# Antibody Fv variants against a Pseudomonas DUF4440 domain-containing protein

Target, a DUF4440 domain-containing protein from Pseudomonas: MKISKACLEPVIHALEASLLERKTRLDRDMLTRLLAQDFVEFGAEGIAWNRSQTIDALLVQDFVQRQITDFQIRILSEKVVLATYRCTVDSPSGTRDSLRSSIWRRLGVDWQMAFHQGTTRAAEI

Starting Fv, numbered sequentially along each chain: VH: QVQLVQSGAEVKKPGSSVKVSCKASGGTFRYSSIHWVRQAPGQGLEWIGRILPYNDYINYNQKFKGRATITADKSTSTAYMELSSLRSEDTAVYYCARDGVDFFTDSGYWGQGTLVTVSS VL: QIQLTQSPSSLSASVGDRVTITCSASSSIDLDYWYQQKPGKAPKAWIYFTDNLESGVPSRFSGSGSGTDYTLTISSLQPEDFATYYCQQDYSSPLTFGGGTKVEIK

This is the structural model for those sequences.
């Protein structure tokens, strides 16, 4: 019995999108429930962060609206999903674009992000 | 190799303040959360708060809000905890402890502790 | 805040005994650490993320649990295991410790 991509993709997409919402980014307990205990993020500056460090950094960060496009998942196993997408952020200094990847892991009926990494895109030629 | 070295024991009078230092060596100071935990004689562990030196985000246990001040000096790789309006029940060993990153560092390391005695 | 209640608060046991220590949370968490502490020393991380032994921790130690109920078990107590054990969570702020379980020689 395999979970179909069509059924699961909207669920994972909604979870990724929720992490970009202002209400979630101001709520330590909500962030803690969405991130796995062993969560690791590789930041753009080449810095690795654990769950509590990532949350502490997010709680101080100025909110900037981000947009997800080209969202796709690959089901790696029954309980492990790779999500990939483009992330666009508009700021006073211009629009920035990155490619993002996340590993989501199932815990009971819930999903938690176990890994995140972004790569800033070079200008397209 | 990560090490946390704390300042020496202190004897204080009620109503005064104490400032304990915690100097980190080895590893990356800026990107590791530093916690402060105390232990009264014969008692358990009590979390005071933490600081992430990267952005100076501080999270206090509300029990200590208004009395505890946690800071970090990135240039000297040193964290500080100051506790004001001391009372005899503040007599404890004060520890600093460092968070680790799962696959690059140990799961955390503790300083040797600083005994603060508050006596009248 | 999350209250962690350890049971028993102390116990006396002989070398070779099986010892079980419990940690009960006031609401559902994921348990971050068990610490071992010997008199006059700082706590040492012993078990992380419920059931993972820290490097150098003997295999006679194990951890288990989920939700609100967590255990640390010593299958055959050794002389060096006499210490106080603390559970810890950072699932919900503020970070909290259990009250500790002192394991003493009988």
């Amino acid at each position: 019995m395999k979970i179909s991509k069509a059924c699961l993709e909207p669920v994972i997409h909604a979870l990724e999108a929720s992490l970009l919402e202002r209400k979630t980014r101001l709520d330590r307990d909500m962030l803690t429930r969405l991130l796995a205990q062993d969560f690791v993020e590789f930041g753009a500056e080449g810095i690795a962060w654990n769950r509590s460090q990532t949350i502490d950094a997010l709680l101080v960060q100025d909110f900037v609206q981000r947009q997800i496009t080209d969202f796709q998942i690959r089901i790696l196993s029954e309980k492990v999903v790779l999500a990939t997408y483009r992330c666009t952020v508009d700021s006073p200094s211009g629009t920035r674009d990155s490619l993002r990847s996340s590993i989501w892991r199932r815990l009971g009926v819930d999903w938690q992000m176990a890994f995140h990494q972004g790569t800033t895109r070079a200008a397209e030629i | 190799q990560v090490q946390l070295v704390q300042s020496g024991a202190e004897v204080k009078k009620p109503g005064s303040s104490v400032k304990v230092s915690c100097k980190a060596s080895g590893g990356t100071f800026r990107y590791s959360s530093i916690h402060w935990v105390r232990q009264a004689p014969g008692q358990g562990l009590e979390w005071i708060g933490r600081i992430l030196p990267y952005n100076d985000y501080i999270n206090y246990n509300q029990k200590f809000k208004g009395r505890a001040t946690i800071t970090a000096d990135k240039s000297t790789s040193t964290a500080y905890m100051e506790l004001s309006s001391l009372r005899s029940e503040d007599t404890a060993v004060y520890y600093c402890a460092r968070d680790g990153v799962d696959f690059f560092t140990d799961s955390g390391y503790w300083g040797q502790g600083t005994l603060v005695t508050v006596s009248s | 805040q999350i209250q962690l209640t350890q049971s028993p608060s102390s116990l006396s046991a002989s070398v070779g005994d099986r010892v079980t220590i419990t940690c009960s949370a006031s609401s559902s968490i994921d348990l971050d650490y068990w610490y071992q502490q010997k008199p006059g020393k700082a706590p040492k991380a012993w078990i992380y993320f419920t059931d993972n032994l820290e490097s150098g921790v003997p295999s006679r130690f194990s951890g288990s649990g989920s939700g609100t109920d967590y255990t640390l078990t010593i299958s055959s107590l050794q002389p060096e295991d006499f210490a106080t054990y603390y559970c810890q969570q950072d699932y919900s702020s503020p970070l909290t410790f259990g009250g500790g379980t002192k394991v003493e020689i009988k």

Every structure and binding outcome described here is a computational prediction, not a measurement.

## Heavy-chain D102→V

Heavy-chain D102→V makes the Fv bind far worse than the starting design in the prediction. In CDR-H3, the aspartate only grazes target F39 and V40, and the valine candidate cannot be placed reliably on the target. Such light contact does not explain the loss, though the aspartate may help shape its loop. The edit is dropped.

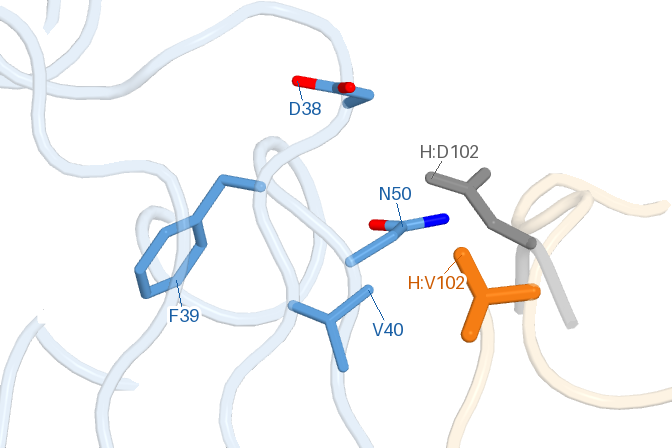
Heavy-chain D102→V overlaid on the earlier pose, with the old side chain gray, the new one orange, and target D38, F39, V40 and N50 blue. Here and below, any dashes link polar atoms that lie close in one sampled model; the text counts only contacts that most of the models share.

## Heavy-chain L52→Q

As a result of heavy-chain L52→Q, the Fv gains predicted affinity. The CDR-H2 leucine rests against target W49, whereas glutamine lies against target Q53 and hydrogen-bonds to its backbone. Elsewhere, target E45 gains a salt bridge with heavy-chain R30 and a hydrogen bond with heavy-chain Y31.

An amide can satisfy a polar backbone group as leucine cannot, which plausibly contributes to the gain. This candidate becomes the best design so far.

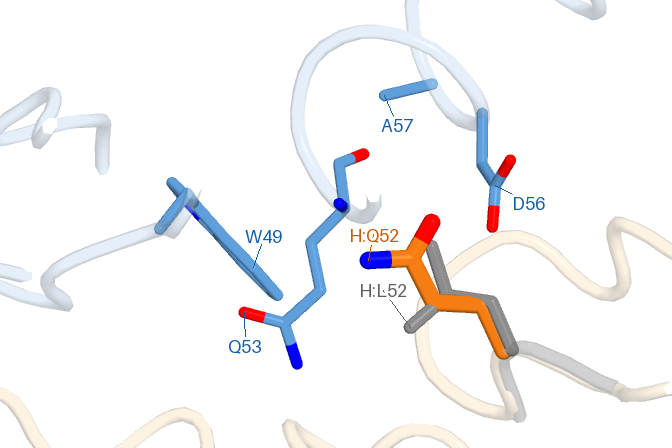
Heavy-chain L52→Q beside target W49, Q53, D56 and A57.

## Heavy-chain Q52→L, N55→Y, Y57→V and light-chain F49→Y

Carrying heavy-chain Q52→L, N55→Y and Y57→V with light-chain F49→Y, the Fv is expected to bind much worse than the best design so far. Before the edits, heavy-chain Q52 bonds to the target Q53 backbone, and heavy-chain N55 brushes target A57. Heavy-chain Y57 hydrogen-bonds to target R28 and covers target D56 and V60, while light-chain F49 lies against target Q37 and D38.

No dependable complex emerges afterward. Giving up the glutamine probably costs something, but the four effects cannot be separated. None of the edits is kept.

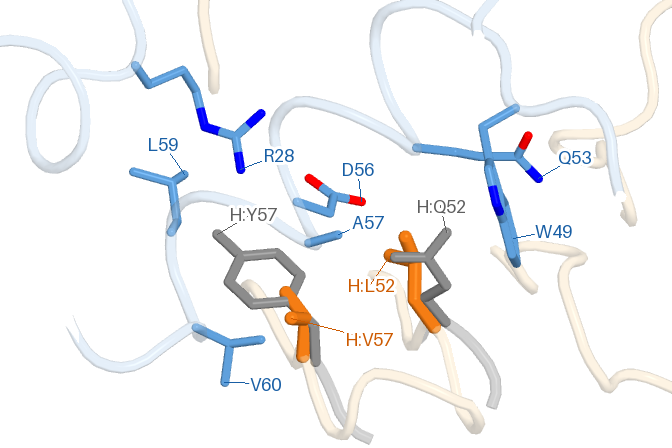
Heavy-chain Q52→L and Y57→V overlaid on the earlier pose, near target R28, W49, Q53, D56 and V60.

## Light-chain S93→D

Checked in silico, light-chain S93→D looks like a major downgrade. The CDR-L3 serine sits just within reach of target R28. An aspartate might seem a natural partner for that arginine, yet the candidate has no convincing bound arrangement. The contacts leave the reason open, and serine stays.

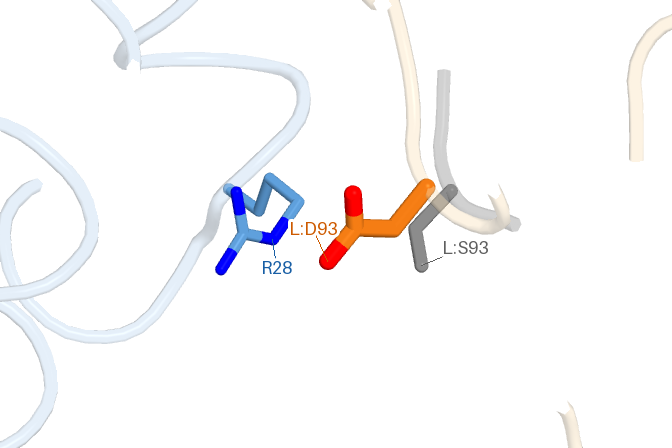
Light-chain S93→D overlaid on the earlier pose, near target R28.

## Heavy-chain Y31→W

What heavy-chain Y31→W does is sharply reduce predicted binding. The CDR-H1 tyrosine leans on target I47 and W49, hydrogen-bonds to target E45, and bonds through its backbone to target Q53. With tryptophan, the Fv's placement becomes uncertain. The larger ring may not fit beside this target strand, and the edit is set aside.

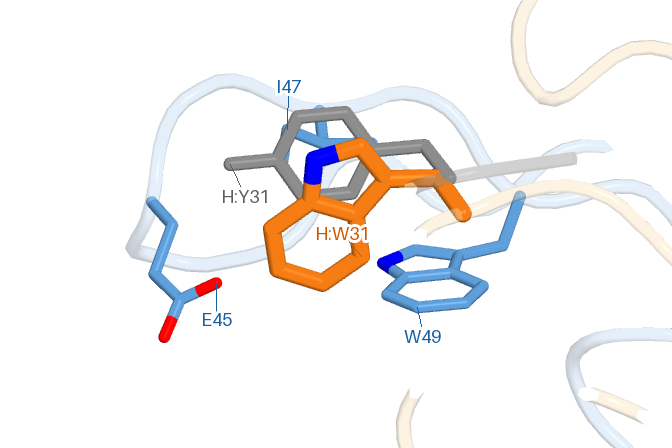
Heavy-chain Y31→W beside target E45, I47 and W49.

## Light-chain S93→Y

With light-chain S93→Y, affinity is expected to fall steeply. Serine makes only glancing contact with target R28, and the tyrosine candidate yields no trustworthy pose. Since both a charged and an aromatic replacement fare badly, this position may need a small, neutral side chain. Serine is retained.

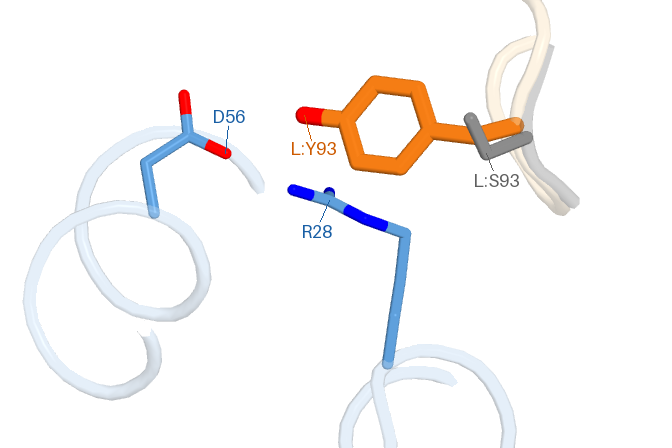
Light-chain S93→Y overlaid on the earlier pose, near target R28 and D56.

## Heavy-chain Y57→I

Heavy-chain Y57→I makes the modelled Fv bind far better than the best design so far. Isoleucine gives up the tyrosine's hydrogen bond to target R28, but keeps contact with target D56 and V60 and adds target A57. A compact, branched hydrocarbon appears to suit this helical surface better than a long aromatic side chain.

Other changes may contribute. Heavy-chain Y54 now meets target I47, heavy-chain V101 meets target A48, and light-chain S93 settles against target R28. Heavy-chain R30 and Y31 lose their bonds to target E45, which suggests those bonds are dispensable, and heavy-chain F103 leaves target V40. The edit is carried forward.

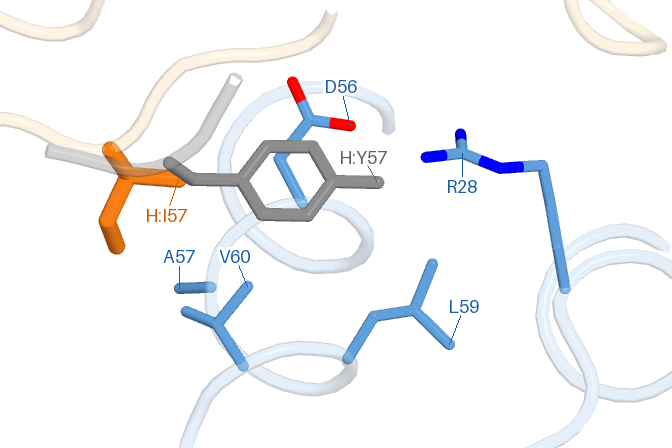
Heavy-chain Y57→I beside target R28, D56, A57, L59 and V60.

## Heavy-chain Q52→T

As a result of heavy-chain Q52→T, predicted affinity drops. Threonine touches target W49, as leucine does, and lacks glutamine's packing and hydrogen bond with target Q53. Heavy-chain V101 also loses target A48 and W49, while heavy-chain F103 regains target V40. Polarity alone seems insufficient, probably because threonine is too short to reach the target backbone. Glutamine stays.

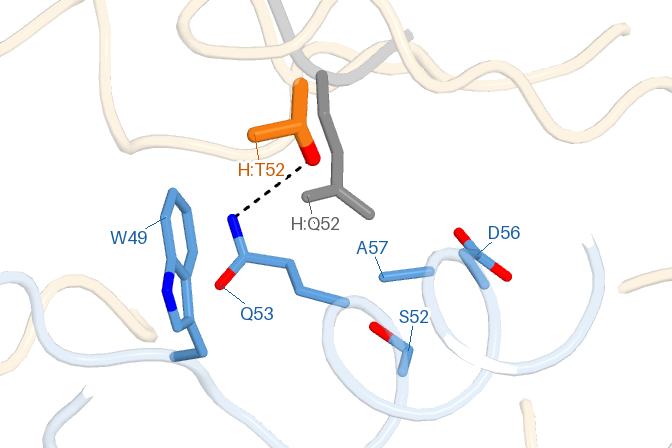
Heavy-chain Q52→T beside target W49, S52, Q53 and D56.

## Heavy-chain S32→A, Q52→L, Y54→I and light-chain F49→Y

Carrying heavy-chain S32→A, Q52→L and Y54→I with light-chain F49→Y, the Fv is predicted to bind far worse than the best design so far. Beforehand, heavy-chain S32 skims target Q53, and heavy-chain Q52 bonds to that residue's backbone. Heavy-chain Y54 covers target I47 and W49, and light-chain F49 covers target Q37 and D38.

The candidate cannot be positioned with confidence. Removing both the amide and an aromatic ring from CDR-H2 may be costly, but no single edit can be blamed. All are discarded.

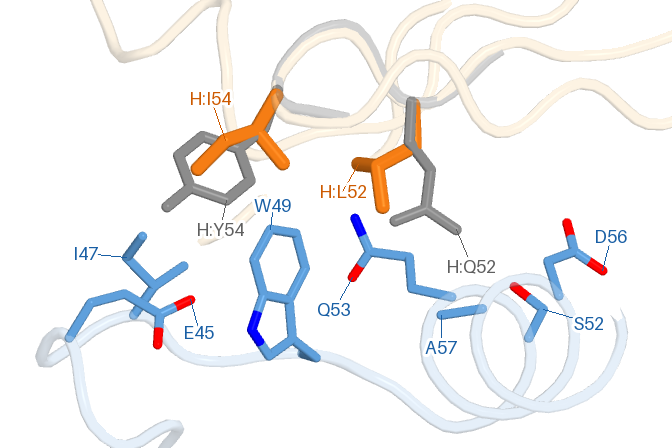
Heavy-chain Q52→L and Y54→I overlaid on the earlier pose, near target E45, I47, W49 and Q53.

## Heavy-chain R50→G, N59→Y and light-chain L31→I, F49→S

Checked computationally, heavy-chain R50→G and N59→Y with light-chain L31→I and F49→S look like a severe downgrade. In the best design so far, target D56 forms a salt bridge with heavy-chain R50 and a hydrogen bond with heavy-chain N59. The light-chain L31 backbone bonds to target Q37, and light-chain F49 rests on the same target loop.

No reliable complex is predicted for the candidate. Stripping target D56 of these partners is a plausible cause, though the light-chain edits may also matter. The set is dropped.

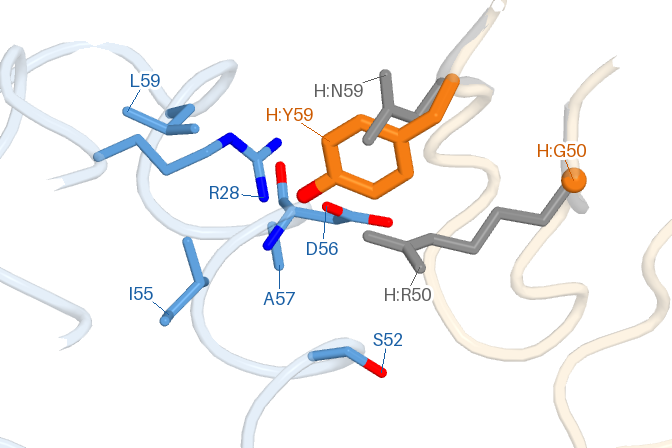
Heavy-chain R50→G and N59→Y overlaid on the earlier pose, near target R28, S52 and D56.

## Heavy-chain Y31→G, S33→Q, I58→T, F104→S

What heavy-chain Y31→G, S33→Q, I58→T and F104→S do together is boost predicted binding. Heavy-chain G31 gives up the ring's contact with target I47 but keeps the backbone hydrogen bond to target Q53. Where serine hardly reaches target Q53, heavy-chain Q33 lies against it and hydrogen-bonds to target S52. Heavy-chain positions 58 and 104 make no consistent target contact before or after.

New hydrogen bonds join the heavy-chain S32 backbone to target Q53 and light-chain D90 to target S52. Heavy-chain Y54 reaches target E45, while light-chain D32 loses its bond to target Q37. The richer polar network on the target helix may explain the gain, but the credit belongs to the group. All four edits are carried forward.

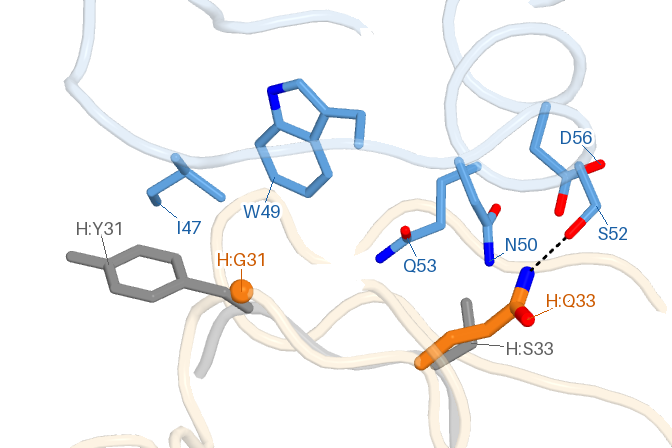
Heavy-chain Y31→G and S33→Q beside target I47, W49, S52 and Q53.

## Light-chain F49→Y

With light-chain F49→Y alone, predicted affinity stays about where it is. Either ring at this CDR-L2 position lies against target Q37 and D38, and the added hydroxyl finds no new bond. This suggests that the other edits account for the losses in the earlier combinations containing it, although those start from different designs. Phenylalanine is kept.

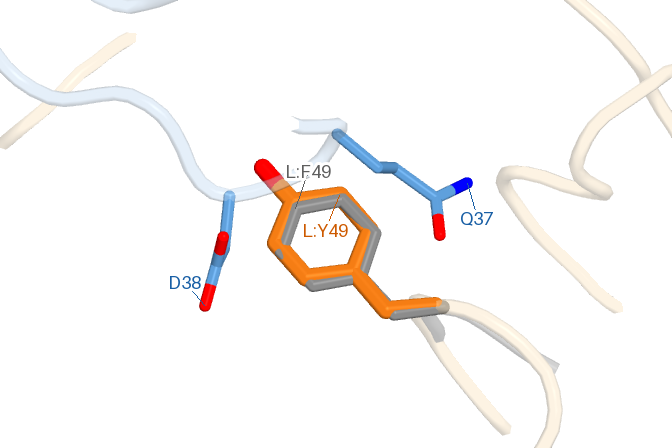
Light-chain F49→Y beside target Q37 and D38.

## Heavy-chain R50→H

Heavy-chain R50→H makes the Fv bind worse in the prediction. The CDR-H2 arginine forms a salt bridge with target D56 despite lying near the positive charge of target R28. Histidine avoids that like-charge pairing but offers target D56 only a hydrogen bond.

Heavy-chain S32 and Q52 also lose their hydrogen bonds to target Q53, and heavy-chain N59 no longer presses against target D56, although light-chain D32 regains target Q37. The salt bridge seems worth the nearby repulsion, and arginine stays.

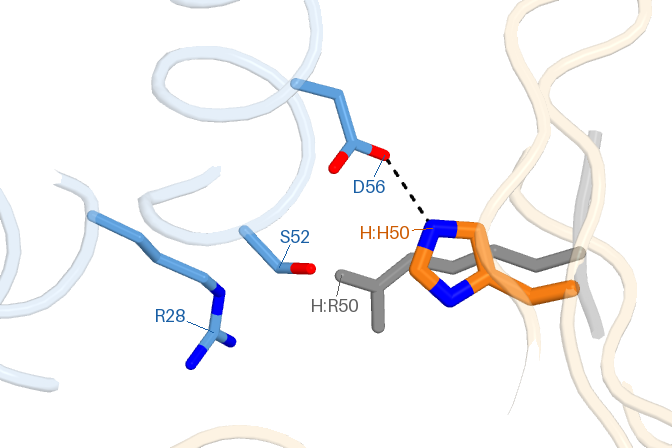
Heavy-chain R50→H beside target R28, S52 and D56.

## Light-chain F49→M

As a result of light-chain F49→M, computed affinity shows no real gain or loss. Methionine covers target Q37 and D38 as phenylalanine does. Heavy-chain F103 trades target F42 and A48 for target Q37, the heavy-chain G100 backbone bonds to target N50, and light-chain D32 bonds to target Q37. These changes may offset one another. A ring appears unnecessary here, but the best design so far is unchanged.

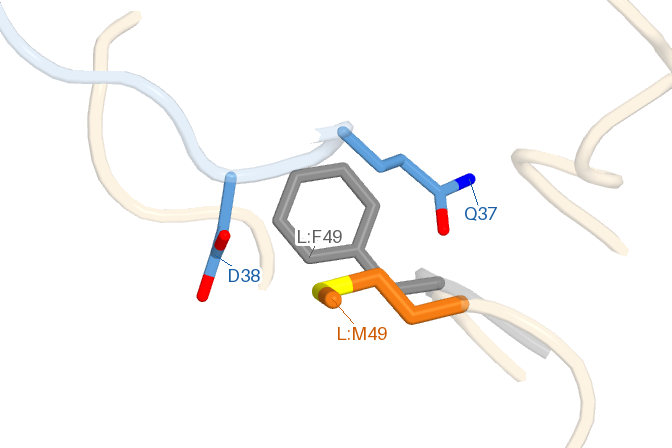
Light-chain F49→M beside target Q37 and D38.

## Heavy-chain Q33→S, P53→I, G100→A and light-chain S93→Y

Carrying heavy-chain Q33→S, P53→I and G100→A with light-chain S93→Y, the Fv is modelled to bind much worse than the best design so far. Beforehand, heavy-chain Q33 engages target S52 and Q53, heavy-chain G100 grazes target N50 and Q53, and light-chain S93 touches target R28. Heavy-chain P53 has no regular target partner.

Afterward the pose shifts, and none of the new residues holds a stable contact. Heavy-chain S32 and N59 lose their hydrogen bonds to target Q53 and D56, respectively. The light-chain tyrosine is a suspect because it fares badly alone, but replacing proline and glycine could also reshape the loops. None is kept.

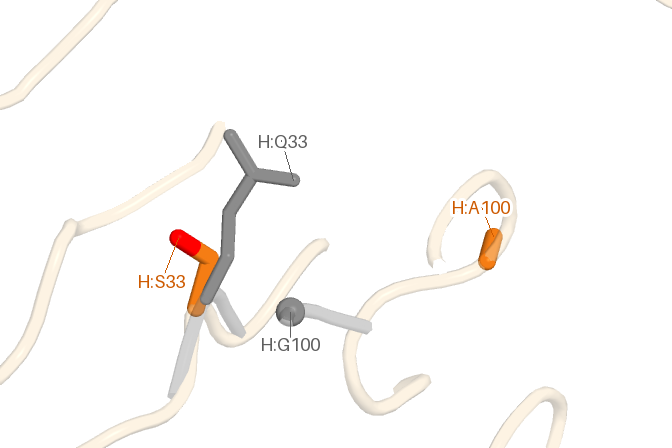
Heavy-chain Q33→S and G100→A, with the earlier binder overlaid on the candidate's pose and no target residues drawn.

## The best design and what the predictions favor

The best design overall carries heavy-chain Y31→G, S33→Q, L52→Q, Y57→I, I58→T and F104→S, and is predicted to bind far better than the start.

Its sequence: VH: QVQLVQSGAEVKKPGSSVKVSCKASGGTFRGSQIHWVRQAPGQGLEWIGRIQPYNDITNYNQKFKGRATITADKSTSTAYMELSSLRSEDTAVYYCARDGVDFSTDSGYWGQGTLVTVSS VL: QIQLTQSPSSLSASVGDRVTITCSASSSIDLDYWYQQKPGKAPKAWIYFTDNLESGVPSRFSGSGSGTDYTLTISSLQPEDFATYYCQQDYSSPLTFGGGTKVEIK

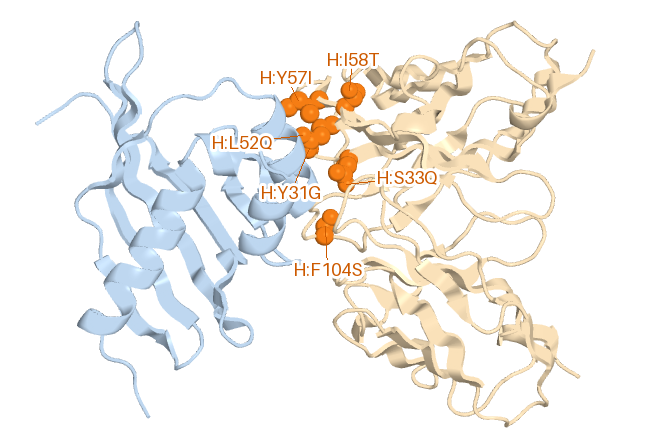
The whole final complex, with the target pale blue, the binder pale orange and side chains that differ from the start as orange spheres.

The predictions favor polar partners for target S52, Q53 and D56. These include glutamine at heavy-chain 52 and arginine at heavy-chain 50, supported by heavy-chain Q33 and N59, the CDR-H1 backbone and light-chain D90. Farther along that helix, target A57 and V60 favor isoleucine over tyrosine at heavy-chain 57. Aromatic and aliphatic side chains at heavy-chain Y54, V101 and F103 cover the target strands around V40, F42 and I47 to W49.

Light-chain D30 pairs with target R51, and light-chain Y91 rests on target T32, though neither is varied. Light-chain position 49 accepts phenylalanine, tyrosine or methionine.

The predictions disfavor tryptophan at heavy-chain 31, histidine at heavy-chain 50, and leucine or threonine at heavy-chain 52. They also favor keeping heavy-chain D102 and light-chain S93, where even a light touch on the target does not make a residue safe to replace.